# Antibody variants against Arabidopsis cryptochrome-1

The target is the photolyase/cryptochrome alpha/beta domain of cryptochrome-1, a blue-light receptor from Arabidopsis thaliana.

Target sequence: GCSIVWFRRDLRVEDNPALAAAVRAGPVIALFVWAPEEEGHYHPGRVSRWWLKNSLAQLDSSLRSLGTCLITKRSTDSVASLLDVVKSTGASQIFFNHLYDPLSLVRDHRAKDVLTAQGIAVRSFNADLL

Starting antibody Fv: VH: EVQLVQSGAEVKKPGASVKVSCKASGYNIKKYRLHWVRQAPGQGLEWIGGILPILGLTKYRRKFQGRVTMTADTSTSTVYMELSSLRSEDTAVYYCTRPLSLYDPRSGGYWGQGTLVTVSS VL: DVQVTQSPSSLSASVGDRVTITCRSSQSILSMEGLIYLSWYLHKPGKAPQLLIYGASNRASGVPDRFSGSGSGTDFTLTISSLQPEDFATYYCLQTTVLSLTFGQGTKVEIK

Predicted complex (target, then binder):
Amino acid sequence: GCSIVWFRRDLRVEDNPALAAAVRAGPVIALFVWAPEEEGHYHPGRVSRWWLKNSLAQLDSSLRSLGTCLITKRSTDSVASLLDVVKSTGASQIFFNHLYDPLSLVRDHRAKDVLTAQGIAVRSFNADLL
Amino acid sequence: EVQLVQSGAEVKKPGASVKVSCKASGYNIKKYRLHWVRQAPGQGLEWIGGILPILGLTKYRRKFQGRVTMTADTSTSTVYMELSSLRSEDTAVYYCTRPLSLYDPRSGGYWGQGTLVTVSS
Amino acid sequence: DVQVTQSPSSLSASVGDRVTITCRSSQSILSMEGLIYLSWYLHKPGKAPQLLIYGASNRASGVPDRFSGSGSGTDFTLTISSLQPEDFATYYCLQTTVLSLTFGQGTKVEIK
């Protein structure tokens, strides 16, 4: 099966351990879920939709050079969106770079619990924050 | 214009190694995957492995694992494939290729001209 | 490992014939927003392979419209609507990931 790379704040190809692991494993689905309601007081994405749109377009262009592309989804529930993509693609693995703020830790723990219960391997990676 | 130009033909004895170069022009080799493919006489196309410099990754077909090494030198825009412990069945034309970028219809895929490697006693 | 199987292994045809070559993948080829990682190549002895079709159905730049591709899931077809003298060659389907390529075994199209 294929692997999902769940992009959150790490909107880059270079120096990206989750992406590297997914590429090594086989076919890659790159996914960004726009779920501002989940971020609460950590809403850096409320800065500008223009900035986010440009960042996503640049990431998509870079991913297309690698032979994949960026899938974007608007959602109020990131974990539910991950499950929908697993169902649509038959993905067997999900990779992401670890986030350290409290809301992300709770969300990522829930994602691991829910997806593992469905037989999906979930792997997080330590990446340098820039 | 994208071009891939390979090093010249080689004749080797069994047990030796060969290192084939693929010099790229017209693009930044760091940002794109590049693969090596060979065709032995009377055989189909066979993938050997690929390299993606921006992620520092290589991947080799299982049958070549342990005998092949791919490297990139971005300063000279050149990718290398080295195949060791050569056998007579390694006689083939070796190609480097930059595959088509998905959803870019102007990118038709690029291939080197091929390098004949002959392994004989 | 993904396996890609072409049919037939060879065929004989005359100029003007309609030719159909099939390609089957052992795993469903990923299709998300129209992404299909299957291509068709033409290869003649002494020359580099030439891309004909990408994304299962899109002609590469400069490829005549007599070449068409179709299919989804695990089954794909290359069709040459009216064979020309320059089309006698070996044809390969190719399934790709970011770092791997899987070629079919090839279909040799020979003059009858």

The site spans two stretches of the target, Val13 to Ile29 and Arg64 to Ile71, each combining helix, loop and strand. At the start, the heavy chain lies against Val13, Glu14 and both helices, while the light chain reaches from Val23 and Leu66 to the strands.

Every structure and outcome here comes from computation, not from experiment. Antibody residues are marked heavy or light and numbered sequentially along each chain; unmarked residues belong to the target. Each variant is built on the template, the best design so far.

## Heavy L52Y/I54R

Heavy L52Y/I54R greatly weakens predicted binding. In the template's CDR-H2, heavy Leu52 rests on Leu66, and heavy Ile54 on Val13 and Glu14. The variant cannot be placed reliably on the target. A bulky ring and a long charged side chain may suit this largely nonpolar patch poorly, but their effects cannot be separated. The template stays.

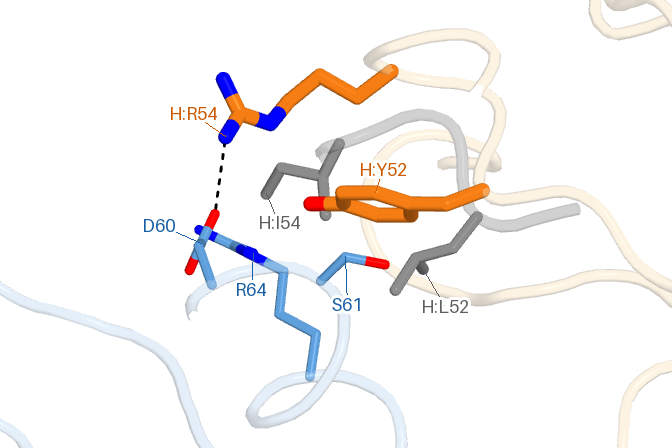
Heavy L52Y/I54R near Asp60, Ser61 and Arg64, with the old binder laid onto the new pose, old side chains in gray, new ones in orange and target residues in blue. Dashes in these pictures mark polar contacts in a single prediction; only those that persist from model to model count as bonds in the text.

## Heavy L52E/light L35M

Heavy L52E/light L35M appears highly unfavorable to modelled binding. Heavy Leu52 contacts Leu66 in the template, and light Leu35, in CDR-L1, contacts Cys69. No dependable pose emerges for the variant. Burying a carboxylate against leucine could be costly, although the methionine may also contribute. Neither mutation is kept.

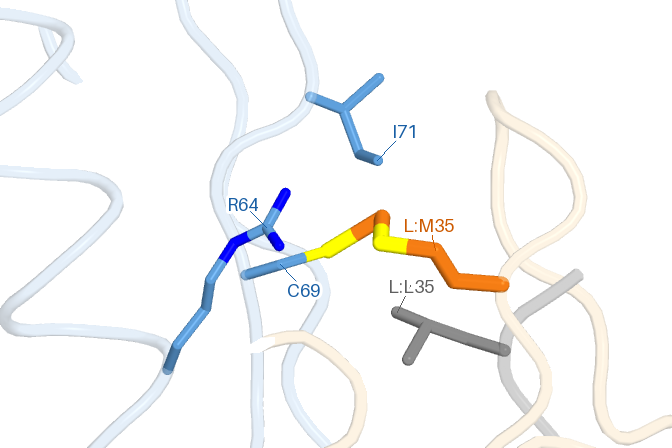
Light L35M with target Arg64, Cys69 and Ile71.

## Heavy K30R

Relative to the template, heavy K30R gives a poorer predicted binder. Heavy Lys30, in CDR-H1, forms a salt bridge with Glu14, whereas the variant's placement is uncertain. Arginine preserves the charge, so its broader tip may be the difficulty. Lysine stays.

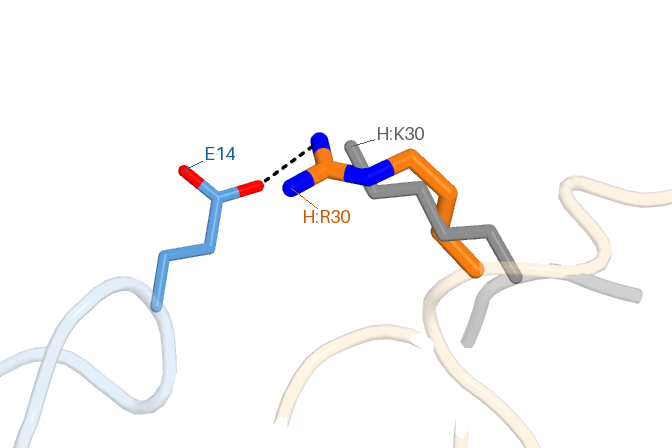
Heavy K30R with target Glu14.

## Heavy K59Q

Heavy K59Q leaves predicted binding essentially unchanged. Heavy Lys59, in CDR-H2, only grazes Arg24, while glutamine hydrogen-bonds to its backbone. Heavy Leu57 and heavy Thr58 also engage Arg24, but the Glu14 salt bridge and the bond from heavy Ser101 to Arg64 disappear. Gains and losses may cancel, and the mutation is not adopted.

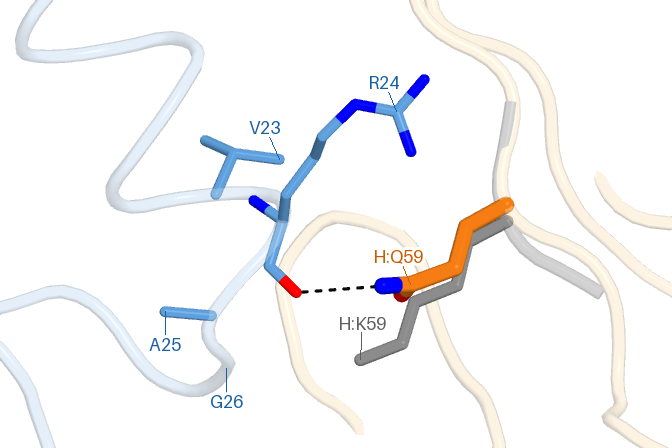
Heavy K59Q with target Val23, Arg24, Ala25 and Gly26.

## Heavy Y103F

Placed in the template, heavy Y103F seems inconsequential for computed binding. Heavy Tyr103, in CDR-H3, lies against Arg64. Phenylalanine keeps that contact, bonds to Arg64 through its own backbone, and reaches Gly67, Thr68 and Cys69, while light Leu35 loses Cys69. The hydroxyl appears dispensable, but the template retains tyrosine.

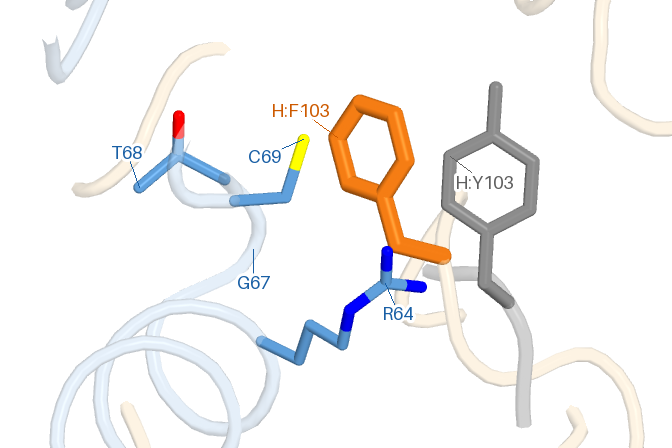
Heavy Y103F with target Arg64, Gly67, Thr68 and Cys69.

## Heavy S101H

Compared with the template, heavy S101H probably makes a poorer binder in the prediction. Heavy Ser101, in CDR-H3, hydrogen-bonds to the Arg64 backbone. Histidine bonds to the Gly67 backbone instead and leans on Gly67 and Thr68. Contacts with Arg24 appear, but heavy Arg33 loses Leu66 and heavy Leu55 loses Ala20, suggesting that the ring shifts the fit. Serine stays.

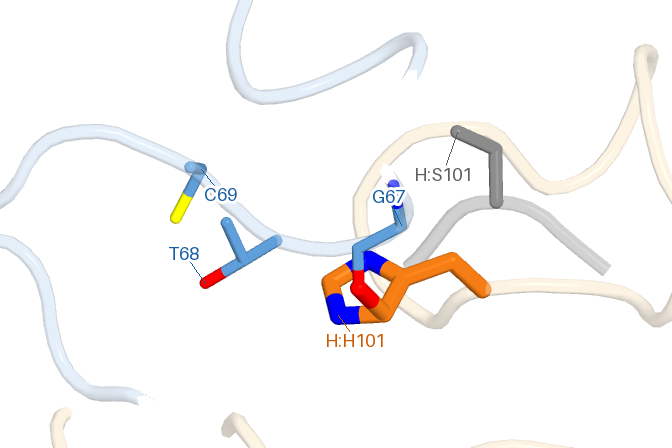
Heavy S101H near Gly67, Thr68 and Cys69, with the old binder laid onto the new pose.

## Heavy R33L

Heavy R33L sharply weakens modelled binding. Heavy Arg33, in CDR-H1, sits against Leu66, and the variant has no trustworthy pose. Leucine would seem a reasonable partner for another leucine, so this contact alone does not explain the loss. Arginine is retained.

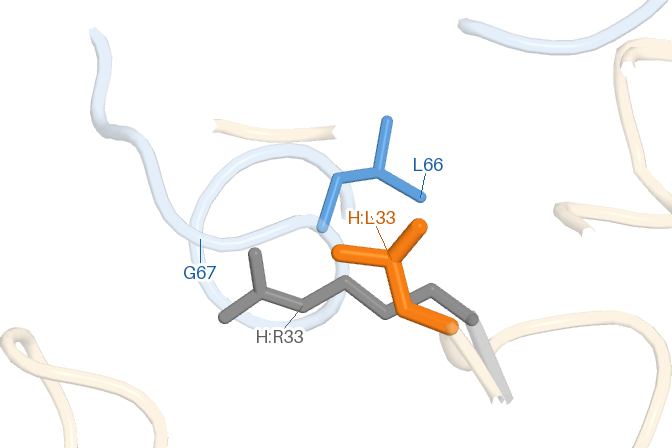
Heavy R33L with target Leu66 and Gly67.

## Heavy K59D

Heavy K59D looks strongly unfavorable to predicted binding. The template's lysine just brushes Arg24, and with aspartate the complex is no longer reliably placed. Since glutamine is tolerated, losing the positive charge is unlikely to be the cause. A short carboxylate may instead sit poorly near backbone carbonyls, to which lysine and glutamine can donate hydrogen bonds. The mutation is dropped.

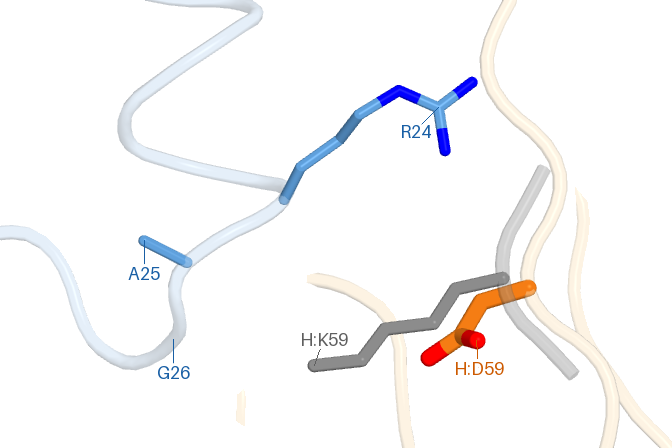
Heavy K59D with target Arg24, Ala25 and Gly26.

## Light E33K/V98I

Relative to the template, light E33K/V98I yields a better predicted binder. In CDR-L1, light Glu33 contacts Ile71; lysine adds Cys69 and a hydrogen bond to the Leu70 backbone, despite approaching the like charge of Arg64. In CDR-L3, light Val98 contacts Val23 and Leu66; isoleucine, one carbon larger, also reaches Val28 and Thr68.

Elsewhere, heavy Leu55 gains Val23 and light Leu35 loses Cys69. The new hydrogen bond, the fuller packing or both could account for the gain. Both mutations enter the template.

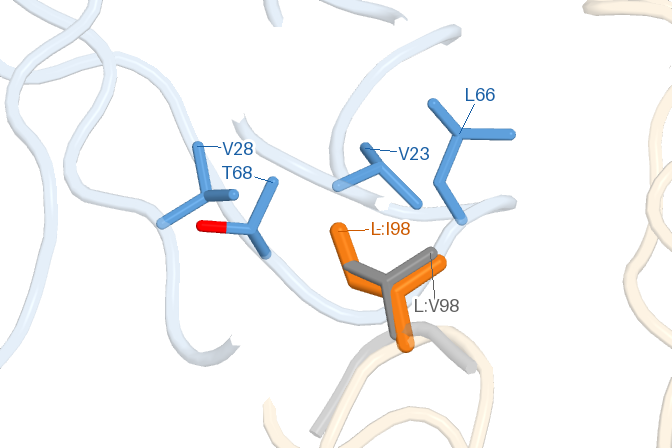
Light V98I with target Val23, Val28, Leu66 and Thr68.

## Heavy S101Q

Heavy S101Q weakens computed binding. Serine's hydrogen bond to the Arg64 backbone gives way to one from glutamine to the Gly67 backbone. Heavy Tyr103 also loses both its bond and its packing with Arg64. The longer side chain may displace CDR-H3, at a cost that new Arg24 contacts do not offset. The template keeps serine.

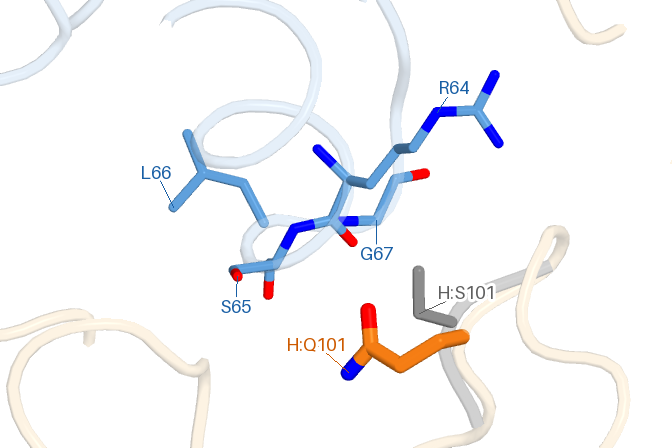
Heavy S101Q with target Arg64, Ser65, Leu66 and Gly67.

## Heavy Y32S

It seems that heavy Y32S matters little for predicted binding. Heavy Tyr32, in CDR-H1, lies against Ser65 and hydrogen-bonds to it, whereas serine scarcely reaches it. Some contact with Val13 and Ile71 is also lost, but heavy Leu57 and heavy Thr58 gain Arg24, and heavy Asp104 gains Arg64, perhaps compensating. The template is unchanged.

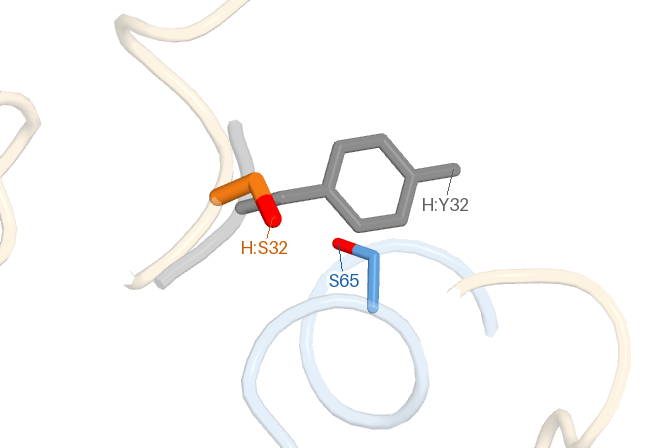
Heavy Y32S with target Ser65.

## Heavy S101A/light K33R

Against the template, heavy S101A/light K33R is probably a poorer binder as modelled. Alanine lacks the hydroxyl that bonds to the Arg64 backbone and makes little contact. Light Arg33 keeps the Leu70 bond and adds a salt bridge with Asp60, but leaves Ile71 and remains close to Arg64. The missing hydroxyl is a plausible cause, though neither mutation is tested alone. Both are set aside.

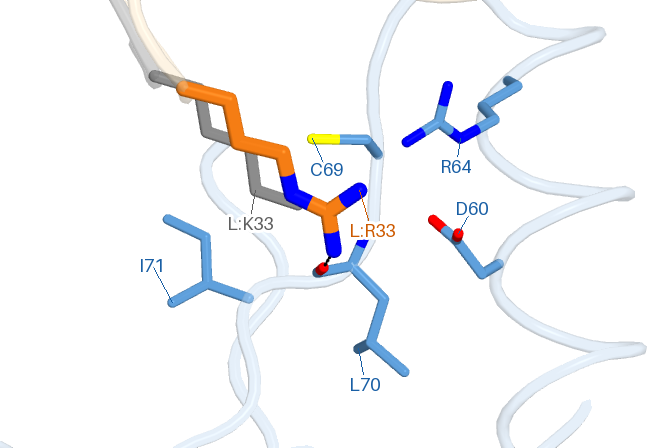
Light K33R with target Asp60, Arg64, Cys69, Leu70 and Ile71.

## Heavy L57Y

Heavy L57Y severely weakens predicted binding. Heavy Leu57, in CDR-H2, meets the helix at Ala20 and Val23. The variant yields no credible pose, possibly because the ring needs more room than this helix face allows. Tyrosine is not carried forward.

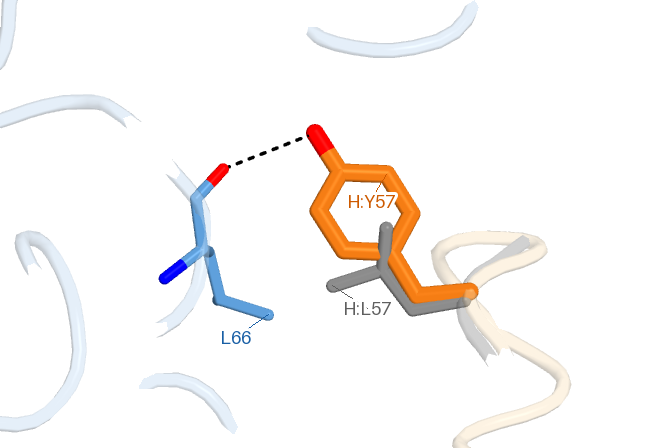
Heavy L57Y near Leu66, with the old binder laid onto the new pose.

## Light M32I

In the template, light M32I appears favorable to computed binding. Both side chains at this CDR-L1 position contact the strand residues Ile29 and Ile71. The new contacts arise elsewhere: light Tyr37 hydrogen-bonds to Thr68, and heavy Leu57 and heavy Thr58 engage Arg24. The stiffer, branched isoleucine may seat the loop better on the same hydrophobic patch. This variant becomes the template.

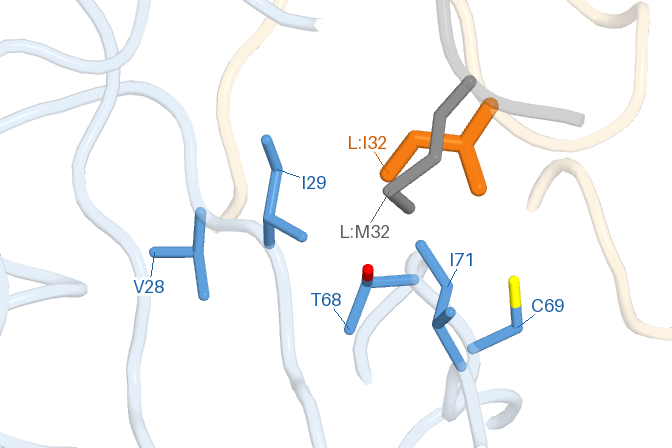
Light M32I with target Val28, Ile29, Thr68, Cys69 and Ile71.

## Heavy S101H in the current template

Relative to this template, heavy S101H makes a poorer predicted binder. Heavy Ser101 now hydrogen-bonds to the Ser65 backbone, while histidine merely rests against that residue. Light Lys33 gains contact with Ile71, but light Tyr37 loses its bond to Thr68. Extra bulk again seems to disturb the fit, and serine stays.

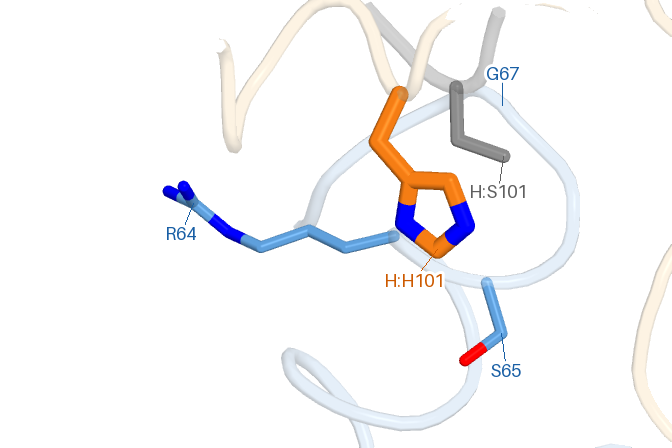
Heavy S101H with target Arg64, Ser65 and Gly67.

## Heavy L57V

Heavy L57V strengthens predicted binding. Leucine contacts Ala20, Val23 and Arg24; valine gives up Val23, and heavy Lys59 now settles against Arg24. A smaller side chain may let CDR-H2 approach the helix more closely, which also fits the result with tyrosine. The mutation is kept.

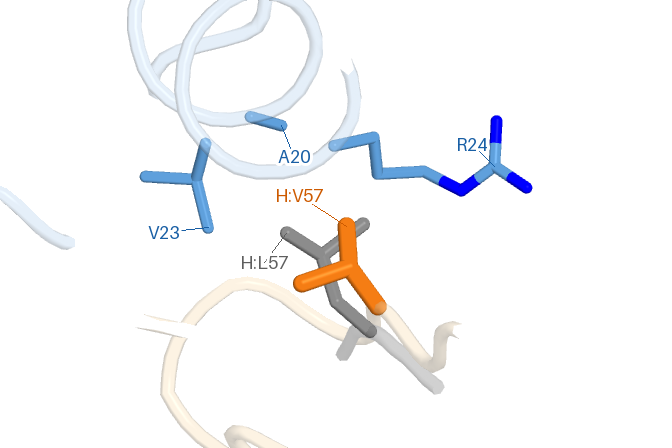
Heavy L57V with target Ala20, Val23 and Arg24.

## Heavy L57V with light M32I/E33K/V98I

The best design overall carries these four mutations. It is predicted to bind far better than the start, with a confidently modelled interface.

Final sequence: VH: EVQLVQSGAEVKKPGASVKVSCKASGYNIKKYRLHWVRQAPGQGLEWIGGILPILGVTKYRRKFQGRVTMTADTSTSTVYMELSSLRSEDTAVYYCTRPLSLYDPRSGGYWGQGTLVTVSS VL: DVQVTQSPSSLSASVGDRVTITCRSSQSILSIKGLIYLSWYLHKPGKAPQLLIYGASNRASGVPDRFSGSGSGTDFTLTISSLQPEDFATYYCLQTTILSLTFGQGTKVEIK

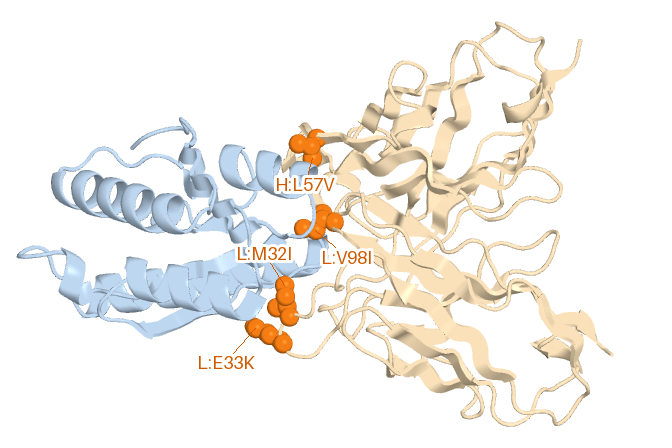
The whole final complex, with the target in pale blue, the antibody in pale orange and side chains that differ from the start as orange spheres.

## What this target wants from a binder

The predictions favor aliphatic side chains on the nonpolar patches. Heavy Leu52 covers Leu66, heavy Ile54 and heavy Leu55 cover the area around Val13, and compact heavy Val57 meets Ala20. Light Ile32 suits Ile29 and Ile71. Light Ile98, on Val23 and Val28, and light Lys33, bonded to the Leu70 backbone, are supported only as a pair.

Among polar residues, the models prefer heavy Lys30 opposite Glu14 and the small hydroxyl side chain of heavy Ser101 beside the Arg64 and Ser65 backbone. Heavy Arg33 is strongly preferred to leucine in the starting design, although it shows no direct contact in the final one. Heavy 59 accepts lysine or glutamine, heavy 32 tolerates serine, and heavy 103 tolerates phenylalanine.

The predictions argue against tyrosine at heavy 57, aspartate at heavy 59, arginine at heavy 30, and histidine or glutamine at heavy 101. Bulk or charge at heavy 52 and heavy 54 also looks risky, though that evidence comes only from double mutations.